Researcher: The surface in question is a patch of ferrous iron transport protein A from Bacillota, where exposed strands and helices offer mostly greasy side chains and a neighbouring loop adds aromatic rings, a lysine, glycines and a proline. The binder is a nanobody, which meets it with its three CDR loops. What follows rests on calculation: the structures and the effects on binding both come from a prediction model, and none has been measured. Residues are numbered sequentially along each chain.
Target sequence: MKTIVKSLTGRRCLYDMQKKCCCRVVSIPDHPLLDSLGICSDAVITVENKYKFGGPVLLKIDTATVAIGKDIAEQILVEEVAV
Starting nanobody: QVQLVESGGGLVQAGGSLRLSCAASGSISRFLLIGWYRQAPGKQRELVAVIFSNGGTEYADSVEGRSTISSDNAKNTVYLQLSSLKPEDTAVYYCNAFEGIGGFEIANGRYWGQGTQVTVSS

This is the structural model for those sequences.
Amino acid sequence: MKTIVKSLTGRRCLYDMQKKCCCRVVSIPDHPLLDSLGICSDAVITVENKYKFGGPVLLKIDTATVAIGKDIAEQILVEEVAV
Amino acid sequence: QVQLVESGGGLVQAGGSLRLSCAASGSISRFLLIGWYRQAPGKQRELVAVIFSNGGTEYADSVEGRSTISSDNAKNTVYLQLSSLKPEDTAVYYCNAFEGIGGFEIANGRYWGQGTQVTVSS
Repeated sequence: MKTIVKSLTGRRCLYDMQKKCCCRVVSIPDHPLLDSLGICSDAVITVENKYKFGGPVLLKIDTATVAIGKDIAEQILVEEVAV
Repeated sequence: QVQLVESGGGLVQAGGSLRLSCAASGSISRFLLIGWYRQAPGKQRELVAVIFSNGGTEYADSVEGRSTISSDNAKNTVYLQLSSLKPEDTAVYYCNAFEGIGGFEIANGRYWGQGTQVTVSS
């Protein structure tokens, strides 16, 4: 008897998430400003917007908008959460 | 706090051109992005053009091919050149910026200018 079901749960970098996506932060790089802005493990954030050509990702965190450059956003692991 | 002041708007006939200016109170080399948005009466504010700190640009489809965004770091000013203007381009044009912190890869909050009116008559 073979088990054919495999876990398809995956973690993605923040930069690859679609706009309007709600995400839970899994891990962040060692950057002191991220935690101080509320971007820390288990935080829930919303991708407000992103730009096509290597521009930053715009996040909504509570009432603030934070822009994260591509290089840092590629190092933030997230998983999408249901609305 | 950074201040942004737009100028260069006005009344122009269809087919004409305008150059909008966004003057910043501080160095624009510290901005993660600077962009132009517009809002026509009764509509939501929409992107027109944006320039990123890495030199990349993005334009809305409605102005692609007839607009150019550029910057002059010595004057701390970002320009939007609009040509082949149409009545549909009538709106208040706003400058928007995200000032970088921690090496220019993170910005907390955004700044808006007061806007400059562009009116295109047919």
The first mutant carries E to T at position 58, I to R at position 101 and A to W at position 107. In the nanobody, E58 in CDR2 rests against the target's Y51 and K52, and its side chain hydrogen-bonds to the backbone of K52. I101 in CDR3 leans on the target's L33, and the backbone of A107 pairs with that of the target's A67. How does it fare?

Modeller: It scores below the starting design, which stays the running best. The model settles on no reliable placement, so the new contacts are unknown. One plausible reason is that T58 gives up the negative charge near the target's lysine, though the three mutations can't be separated.

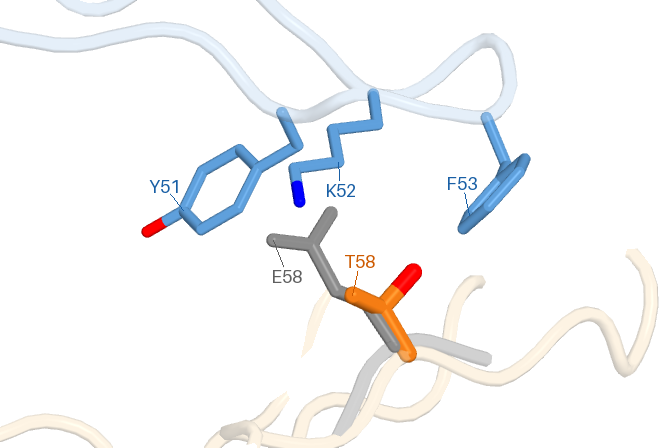
E58T laid onto the earlier design's pose, with the old side chain gray, the new one orange and the target's Y51, K52 and F53 blue. Throughout, dashed lines are the polar contacts of just the one model drawn; the description keeps to bonds found in a majority of the models.

Researcher: Next is E to D at position 58, with F to L at position 98 and I to L at position 101. E58 and I101 have the contacts just described, while F98 in CDR3 covers the target's L58, T65 and A67.

Modeller: This mutant is computed to be unfavorable, and the running best is unchanged. Again no trustworthy pose emerges. The loss of F98's broad aromatic ring may matter, but nothing here isolates it.

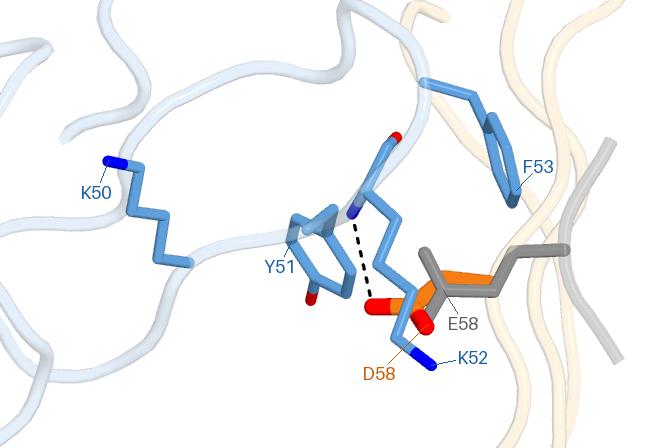
E58D beside the target's K50, Y51, K52 and F53.

Researcher: Now E to D at position 58 comes with Y to T at position 59 and R to E at position 110. Y59 has no lasting contact with the target, and R110 forms a salt bridge with the target's E48.

Modeller: It scores above the starting design and becomes the running best. D58 keeps its predecessor's contacts with Y51 and K52, and the nanobody's D61 gains a salt bridge with K52. T59 only grazes K52, E110 touches nothing steadily, and G109 loses a backbone hydrogen bond to the target's T65. The added acid–lysine pairing may outweigh what is lost.

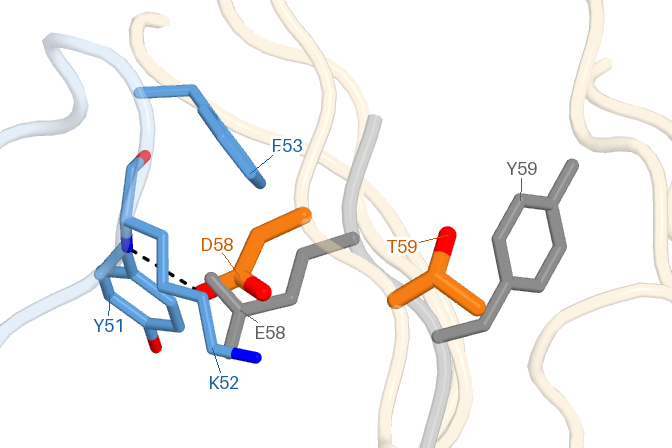
E58D and Y59T beside the target's Y51, K52 and F53.

Researcher: On that design, consider F to L at position 52, D to G at position 58 and G to K at position 102. F52 in CDR2 lies over the target's Y51, G54, G55 and P56. D58 holds K52, and G102 makes only slight contact with L33.

Modeller: Affinity is expected to be reduced, so the mutant is set aside. Its pose is uncertain. G58 has no side chain with which to hold the lysine, which is a likely part of the problem.

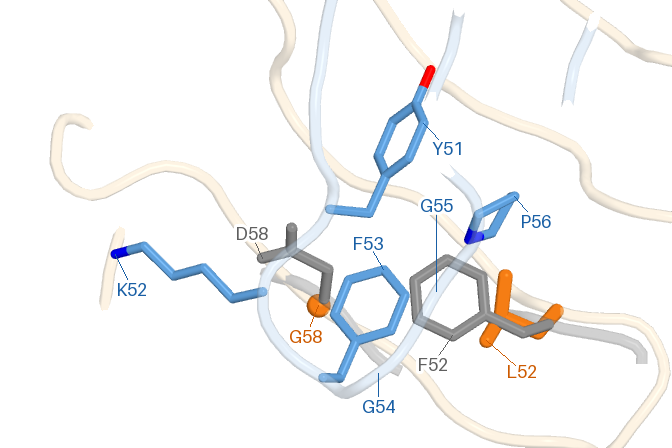
F52L and D58G beside the target's Y51, K52, F53, G54, G55 and P56.

Researcher: What about L to F at position 33, F to Y at position 104 and N to A at position 108? L33 in CDR1 sits against the target's Y51 and P56, F104 has no steady contact, and N108 rests on the target's L37.

Modeller: The mutant scores below the running best, which stands. F33 keeps both neighbours and adds A67, and I106 reaches the target's H31, while A108 has only faint contact with L37 and T65. Since contacts are gained as well as weakened, they don't clearly explain the result; the bulk of F33 may strain the fit.

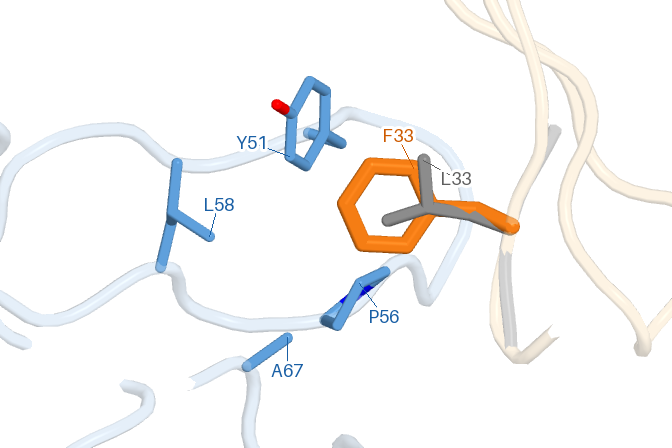
L33F beside the target's Y51, P56, L58 and A67.

Researcher: The next mutant pairs D to Y at position 58 with I to N at position 106. I106 in CDR3 is buried against the target's L34, I68 and I72.

Modeller: That is computed to be unfavorable, and the running best holds. The model gives no dependable pose. A polar asparagine is a poor match for such a greasy pocket, and Y58 also lacks the acid's charge; either could contribute.

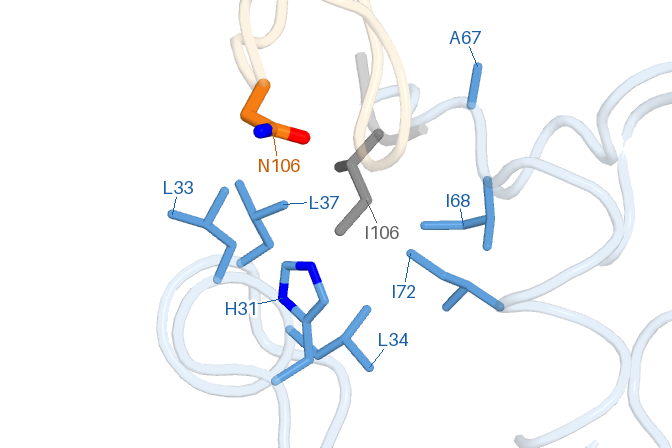
I106N laid onto the earlier design's pose, beside the target's H31, L33, L34, L37, A67, I68 and I72.

Researcher: Take I to M at position 34, G to R at position 100 and I to L at position 101. Neither I34 nor G100 touches the target; I101 leans on L33.

Modeller: Binding is expected to be enhanced, and this mutant is the new running best. L101 now reaches both L33 and L37 of the target, and F104 settles against H31, P32 and L33, while E105 loses its packing on I72. M34 and R100 still touch nothing. The wider greasy contact around L101 and F104 is the likeliest benefit.

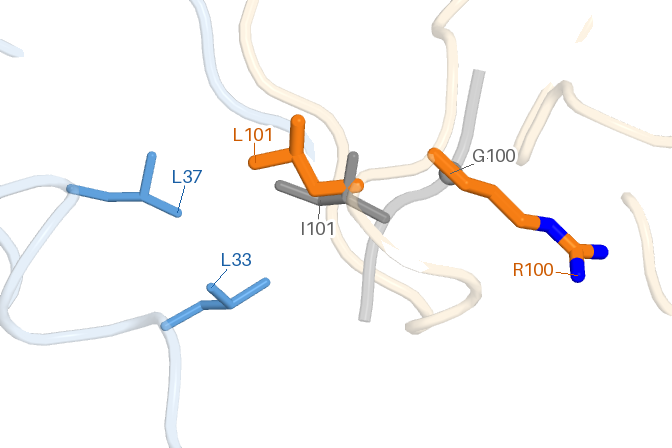
I101L and G100R beside the target's L33 and L37.

Researcher: Then come N to L at position 54, D to F at position 58 and L to T at position 101. N54 barely meets the target's G54; D58 and L101 have the roles already described.

Modeller: The mutant scores far below the running best and is dropped. No confident arrangement is found. F58 can't pair with the lysine's charge, and T101 offers less greasy surface, so both are suspects.

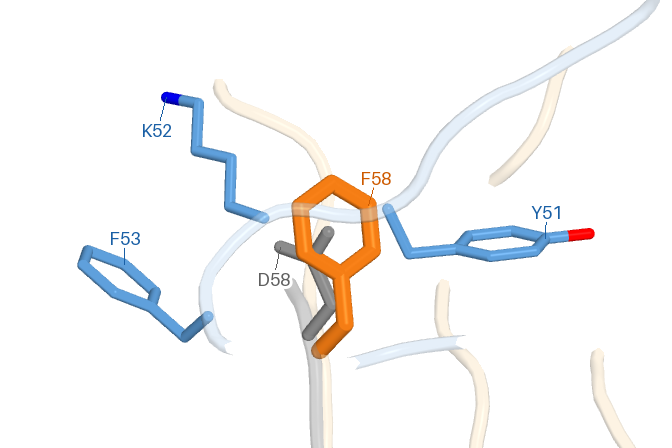
D58F beside the target's Y51, K52 and F53.

Researcher: How does L to Y at position 32 do with A to G at position 107? L32 in CDR1 rests on the target's P56 and A67, and A107 pairs through its backbone with A67.

Modeller: It scores about level with the running best, which is kept. Y32 holds the same two neighbours and G107 keeps its backbone bond. I106 gains L37 but leaves H31, L33 loses P56, and F98 loses A67. These gains and losses may roughly cancel.

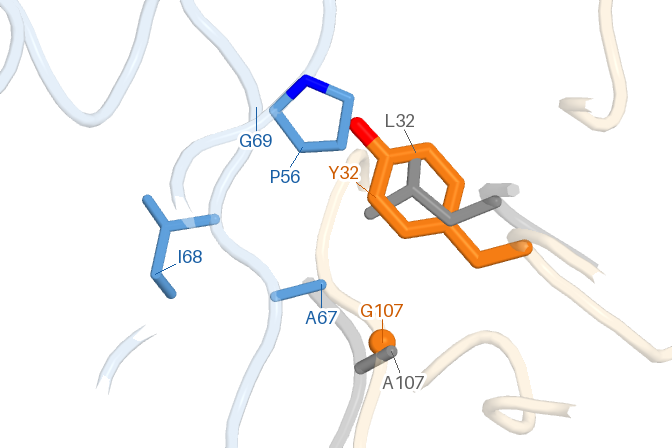
L32Y and A107G beside the target's P56, A67, I68 and G69.

Researcher: Next are D to E at position 58, L to P at position 101 and N to S at position 108. D58 holds K52, L101 covers L33 and L37, and N108 rests on L37.

Modeller: Affinity is expected to fall sharply, and the running best remains. The pose is unreliable. Proline's rigid backbone may disturb CDR3, but the mutations are not separated.

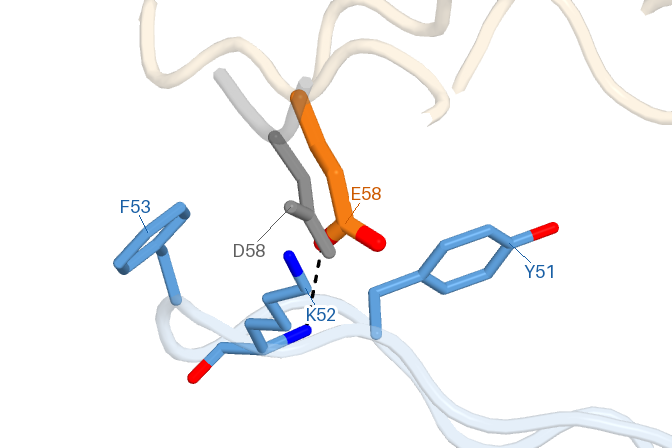
D58E beside the target's Y51, K52 and F53.

Researcher: D to E at position 58 returns, now with E to R at position 105 and G to D at position 109. The backbones of E105 and G109 hydrogen-bond with those of the target's G69 and T65.

Modeller: This one is computed to be unfavorable, so nothing carries forward. R105 keeps its backbone bond and gains a salt bridge with the target's D71. E58, however, no longer packs on K52, and D109 touches nothing steadily. The new charge pair evidently doesn't compensate, perhaps because the hold on K52 is looser.

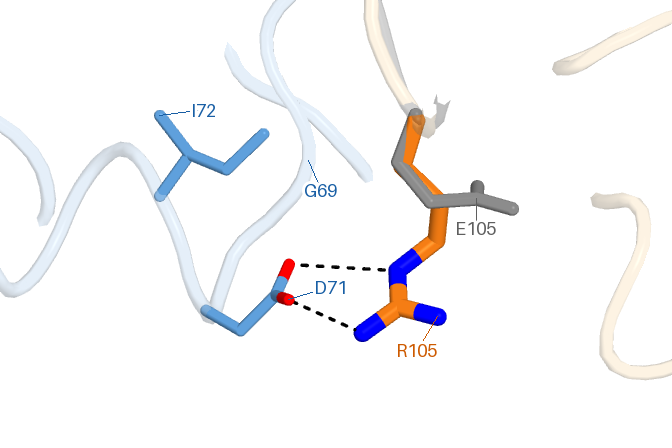
E105R beside the target's G69, D71 and I72.

Researcher: Consider F to L at position 52 with D to L at position 58. F52 covers the target's Y51, G55 and P56, and D58 still holds K52.

Modeller: The mutant scores far below the running best, which stays. L52 keeps only P56, L58 keeps only Y51, and L32 lets go of P56. An uncharged leucine at position 58 abandons the lysine, a probable cost, although L52's reduced contact may add to it.

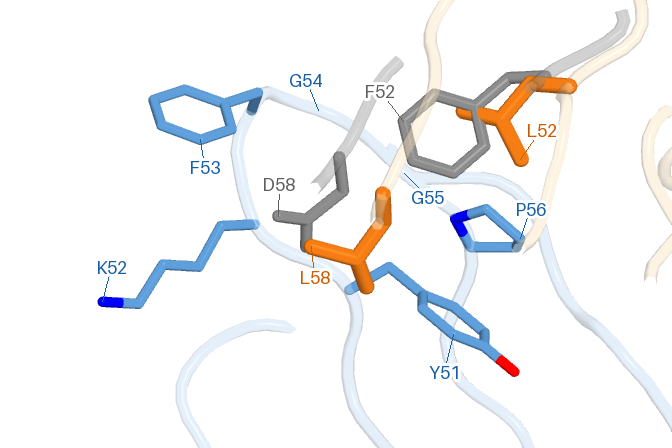
F52L and D58L beside the target's Y51, K52, F53, G54, G55 and P56.

Researcher: And T to N at position 57 with F to Y at position 104? T57 just brushes the target's F53, while F104 lies against H31, P32 and L33.

Modeller: It scores above the running best and replaces it. Y104 keeps all three neighbours, N57 lightly meets K52 as well as F53, and G109 loses its backbone bond to T65. Tyrosine keeps the aromatic ring and adds a polar group, which may suit a spot that mixes histidine with greasy residues. N57's share is unknown.

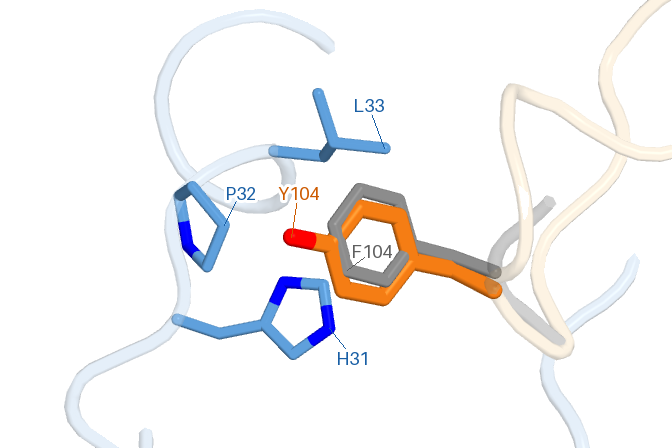
F104Y beside the target's H31, P32 and L33.

Researcher: L to Y at position 32 and A to G at position 107 reappear, this time with N to A at position 108. The old residues have the same contacts as before: P56 and A67 for L32, a backbone bond to A67 for A107, and L37 for N108.

Modeller: Now the combination is computed to be favorable and becomes the running best. Y32 and G107 keep their contacts, I106 adds L37, and the backbone of T59 hydrogen-bonds to K52. A108 touches L37 and T65 only faintly, L33 loses P56, F98 loses A67 and I106 loses H31. Small, nonpolar A108 may sit more easily near L37, but the background has also changed since the pair was first tried.

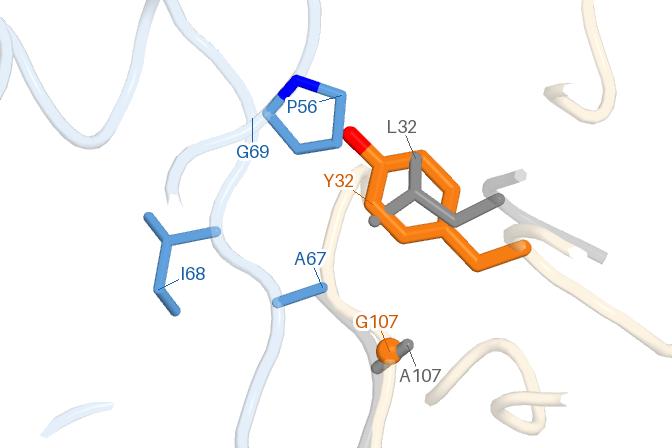
L32Y and A107G beside the target's P56, A67, I68 and G69.

Researcher: The following mutant has Y to F at position 104, I to A at position 106 and E to D at position 110. Y104 covers H31, P32 and L33; I106 is buried against L37, I68 and I72; E110 barely meets T65.

Modeller: A large drop in affinity is expected, and the running best is retained. A106 keeps only I68. F104 holds H31 and L33 and swaps P32 for I72, D110 touches nothing steadily, L33 loses Y51 and L101 loses L33. The small alanine probably leaves the greasy pocket underfilled.

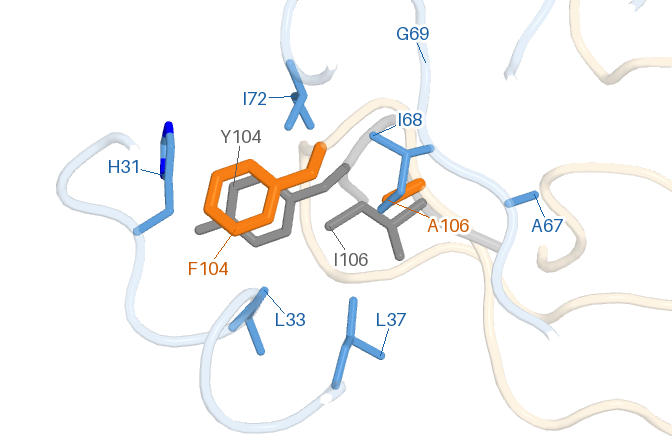
I106A and Y104F beside the target's H31, L33, L37, A67, I68, G69 and I72.

Researcher: F to L at position 52 comes up again, now with N to D at position 54. F52 covers Y51, G55 and P56, and N54 has no steady contact.

Modeller: This mutant scores above the running best and takes its place. L52 keeps P56 and gains F53 but gives up Y51 and G55, and D54 still touches nothing. The contacts alone don't explain the gain; a negative charge on the loop that faces K52 might help.

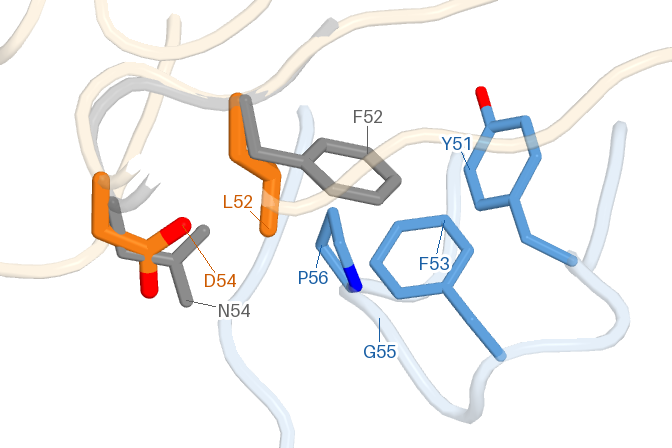
F52L and N54D beside the target's Y51, F53, G55 and P56.

Researcher: What of L to M at position 52, Y to T at position 104 and I to W at position 106? L52 rests on F53 and P56; Y104 and I106 have the contacts already given.

Modeller: It is computed to be strongly unfavorable, and the running best stands. M52 keeps its neighbours, and W106 touches more of the target than I106 does, adding H31, L33 and L34. T104 loses every steady contact. Losing that aromatic ring is a likely cost, and W106 may be too bulky, so wider contact is no guarantee.

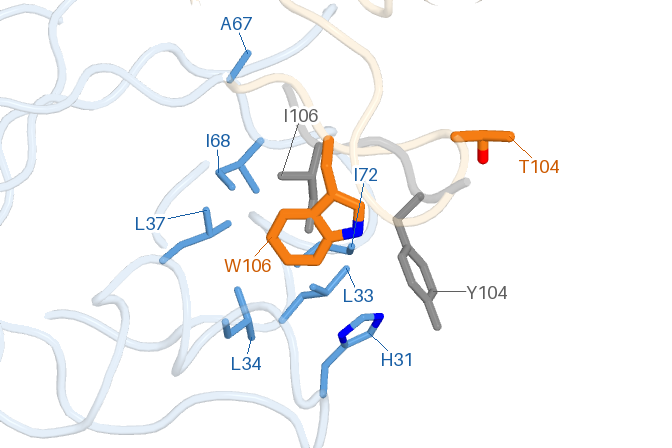
I106W and Y104T beside the target's H31, L33, L34, L37, A67, I68 and I72.

Researcher: Consider Y to W at position 32, V to I at position 50 and I to V at position 106. Y32 rests on P56 and A67, V50 on Y51, and I106 on L37, I68 and I72.

Modeller: The mutant scores far below the running best, which is kept. All three new residues hold their predecessors' contacts, and W32 adds G69. Elsewhere, T59 and D61 both lose their bonds to K52, and F98 trades L58 for A67. The larger W32 may shift the nanobody off the lysine, but the cause can't be assigned to one mutation.

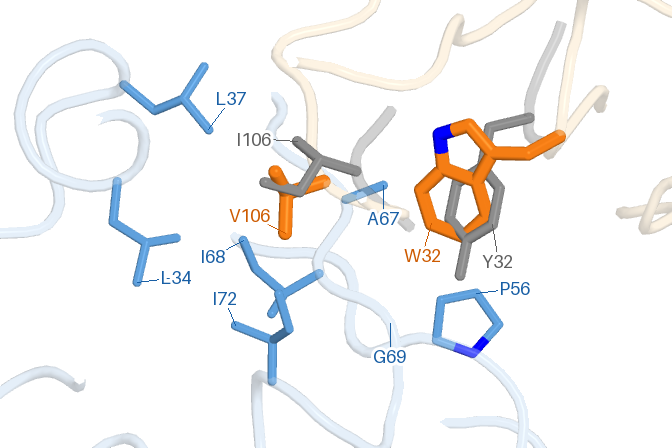
I106V and Y32W beside the target's L34, L37, P56, A67, I68, G69 and I72.

Researcher: Which design is the overall best, then, and what does this target want from a binder?

Modeller: The best is the mutant that brought in L52 and D54, and it scores far above the starting design.
Final nanobody: QVQLVESGGGLVQAGGSLRLSCAASGSISRFYLMGWYRQAPGKQRELVAVILSDGGNDTADSVEGRSTISSDNAKNTVYLQLSSLKPEDTAVYYCNAFERLGGYEIGAGEYWGQGTQVTVSS

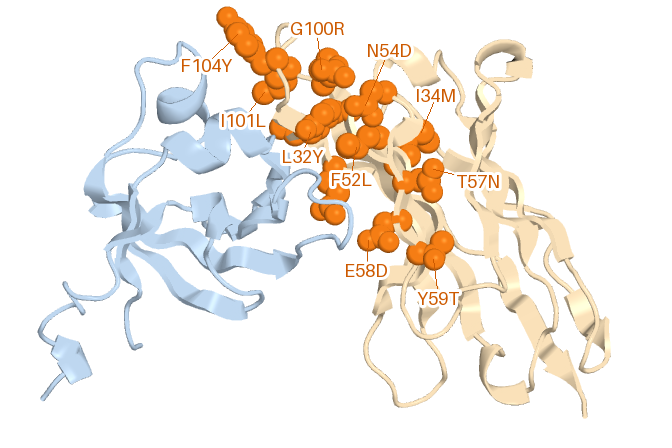
The whole final complex, target pale blue and nanobody pale orange, with the side chains that differ from the start as orange spheres.

Modeller: The predictions favor an acid facing the target's K52. In the final model D58 forms a salt bridge with it, D61 forms another, and the backbone of T59 adds a hydrogen bond. Every uncharged residue tried at position 58 scores lower, and so does a return to glutamate, though always alongside other mutations.

They also favor a greasy, well-sized residue at position 106, against L37, I68 and I72. Asparagine, alanine, tryptophan and valine all appear in poorer mutants, so isoleucine is the safest choice, again without a clean single test. At position 101, leucine suits L33 and L37, while arginine, threonine and proline appear only in losing combinations.

An aromatic residue at position 104 covers H31, P32 and L33, and tyrosine sits there in the best design. F98 covers L58 and T65, and its one replacement, leucine, comes with a lower score. Y32 and L52 sit near P56; tryptophan at position 32 and methionine at position 52 are doubtful, since each is tested only in company. At position 107 a small residue keeps the backbone bond to A67, and tryptophan there is best avoided.

Researcher: So the advice is to keep the acid on the lysine, fill the greasy pocket without overfilling it, and not judge a mutation by added contacts alone?

Modeller: Yes, as what the predictions favor. Whether any of these designs really binds remains unknown.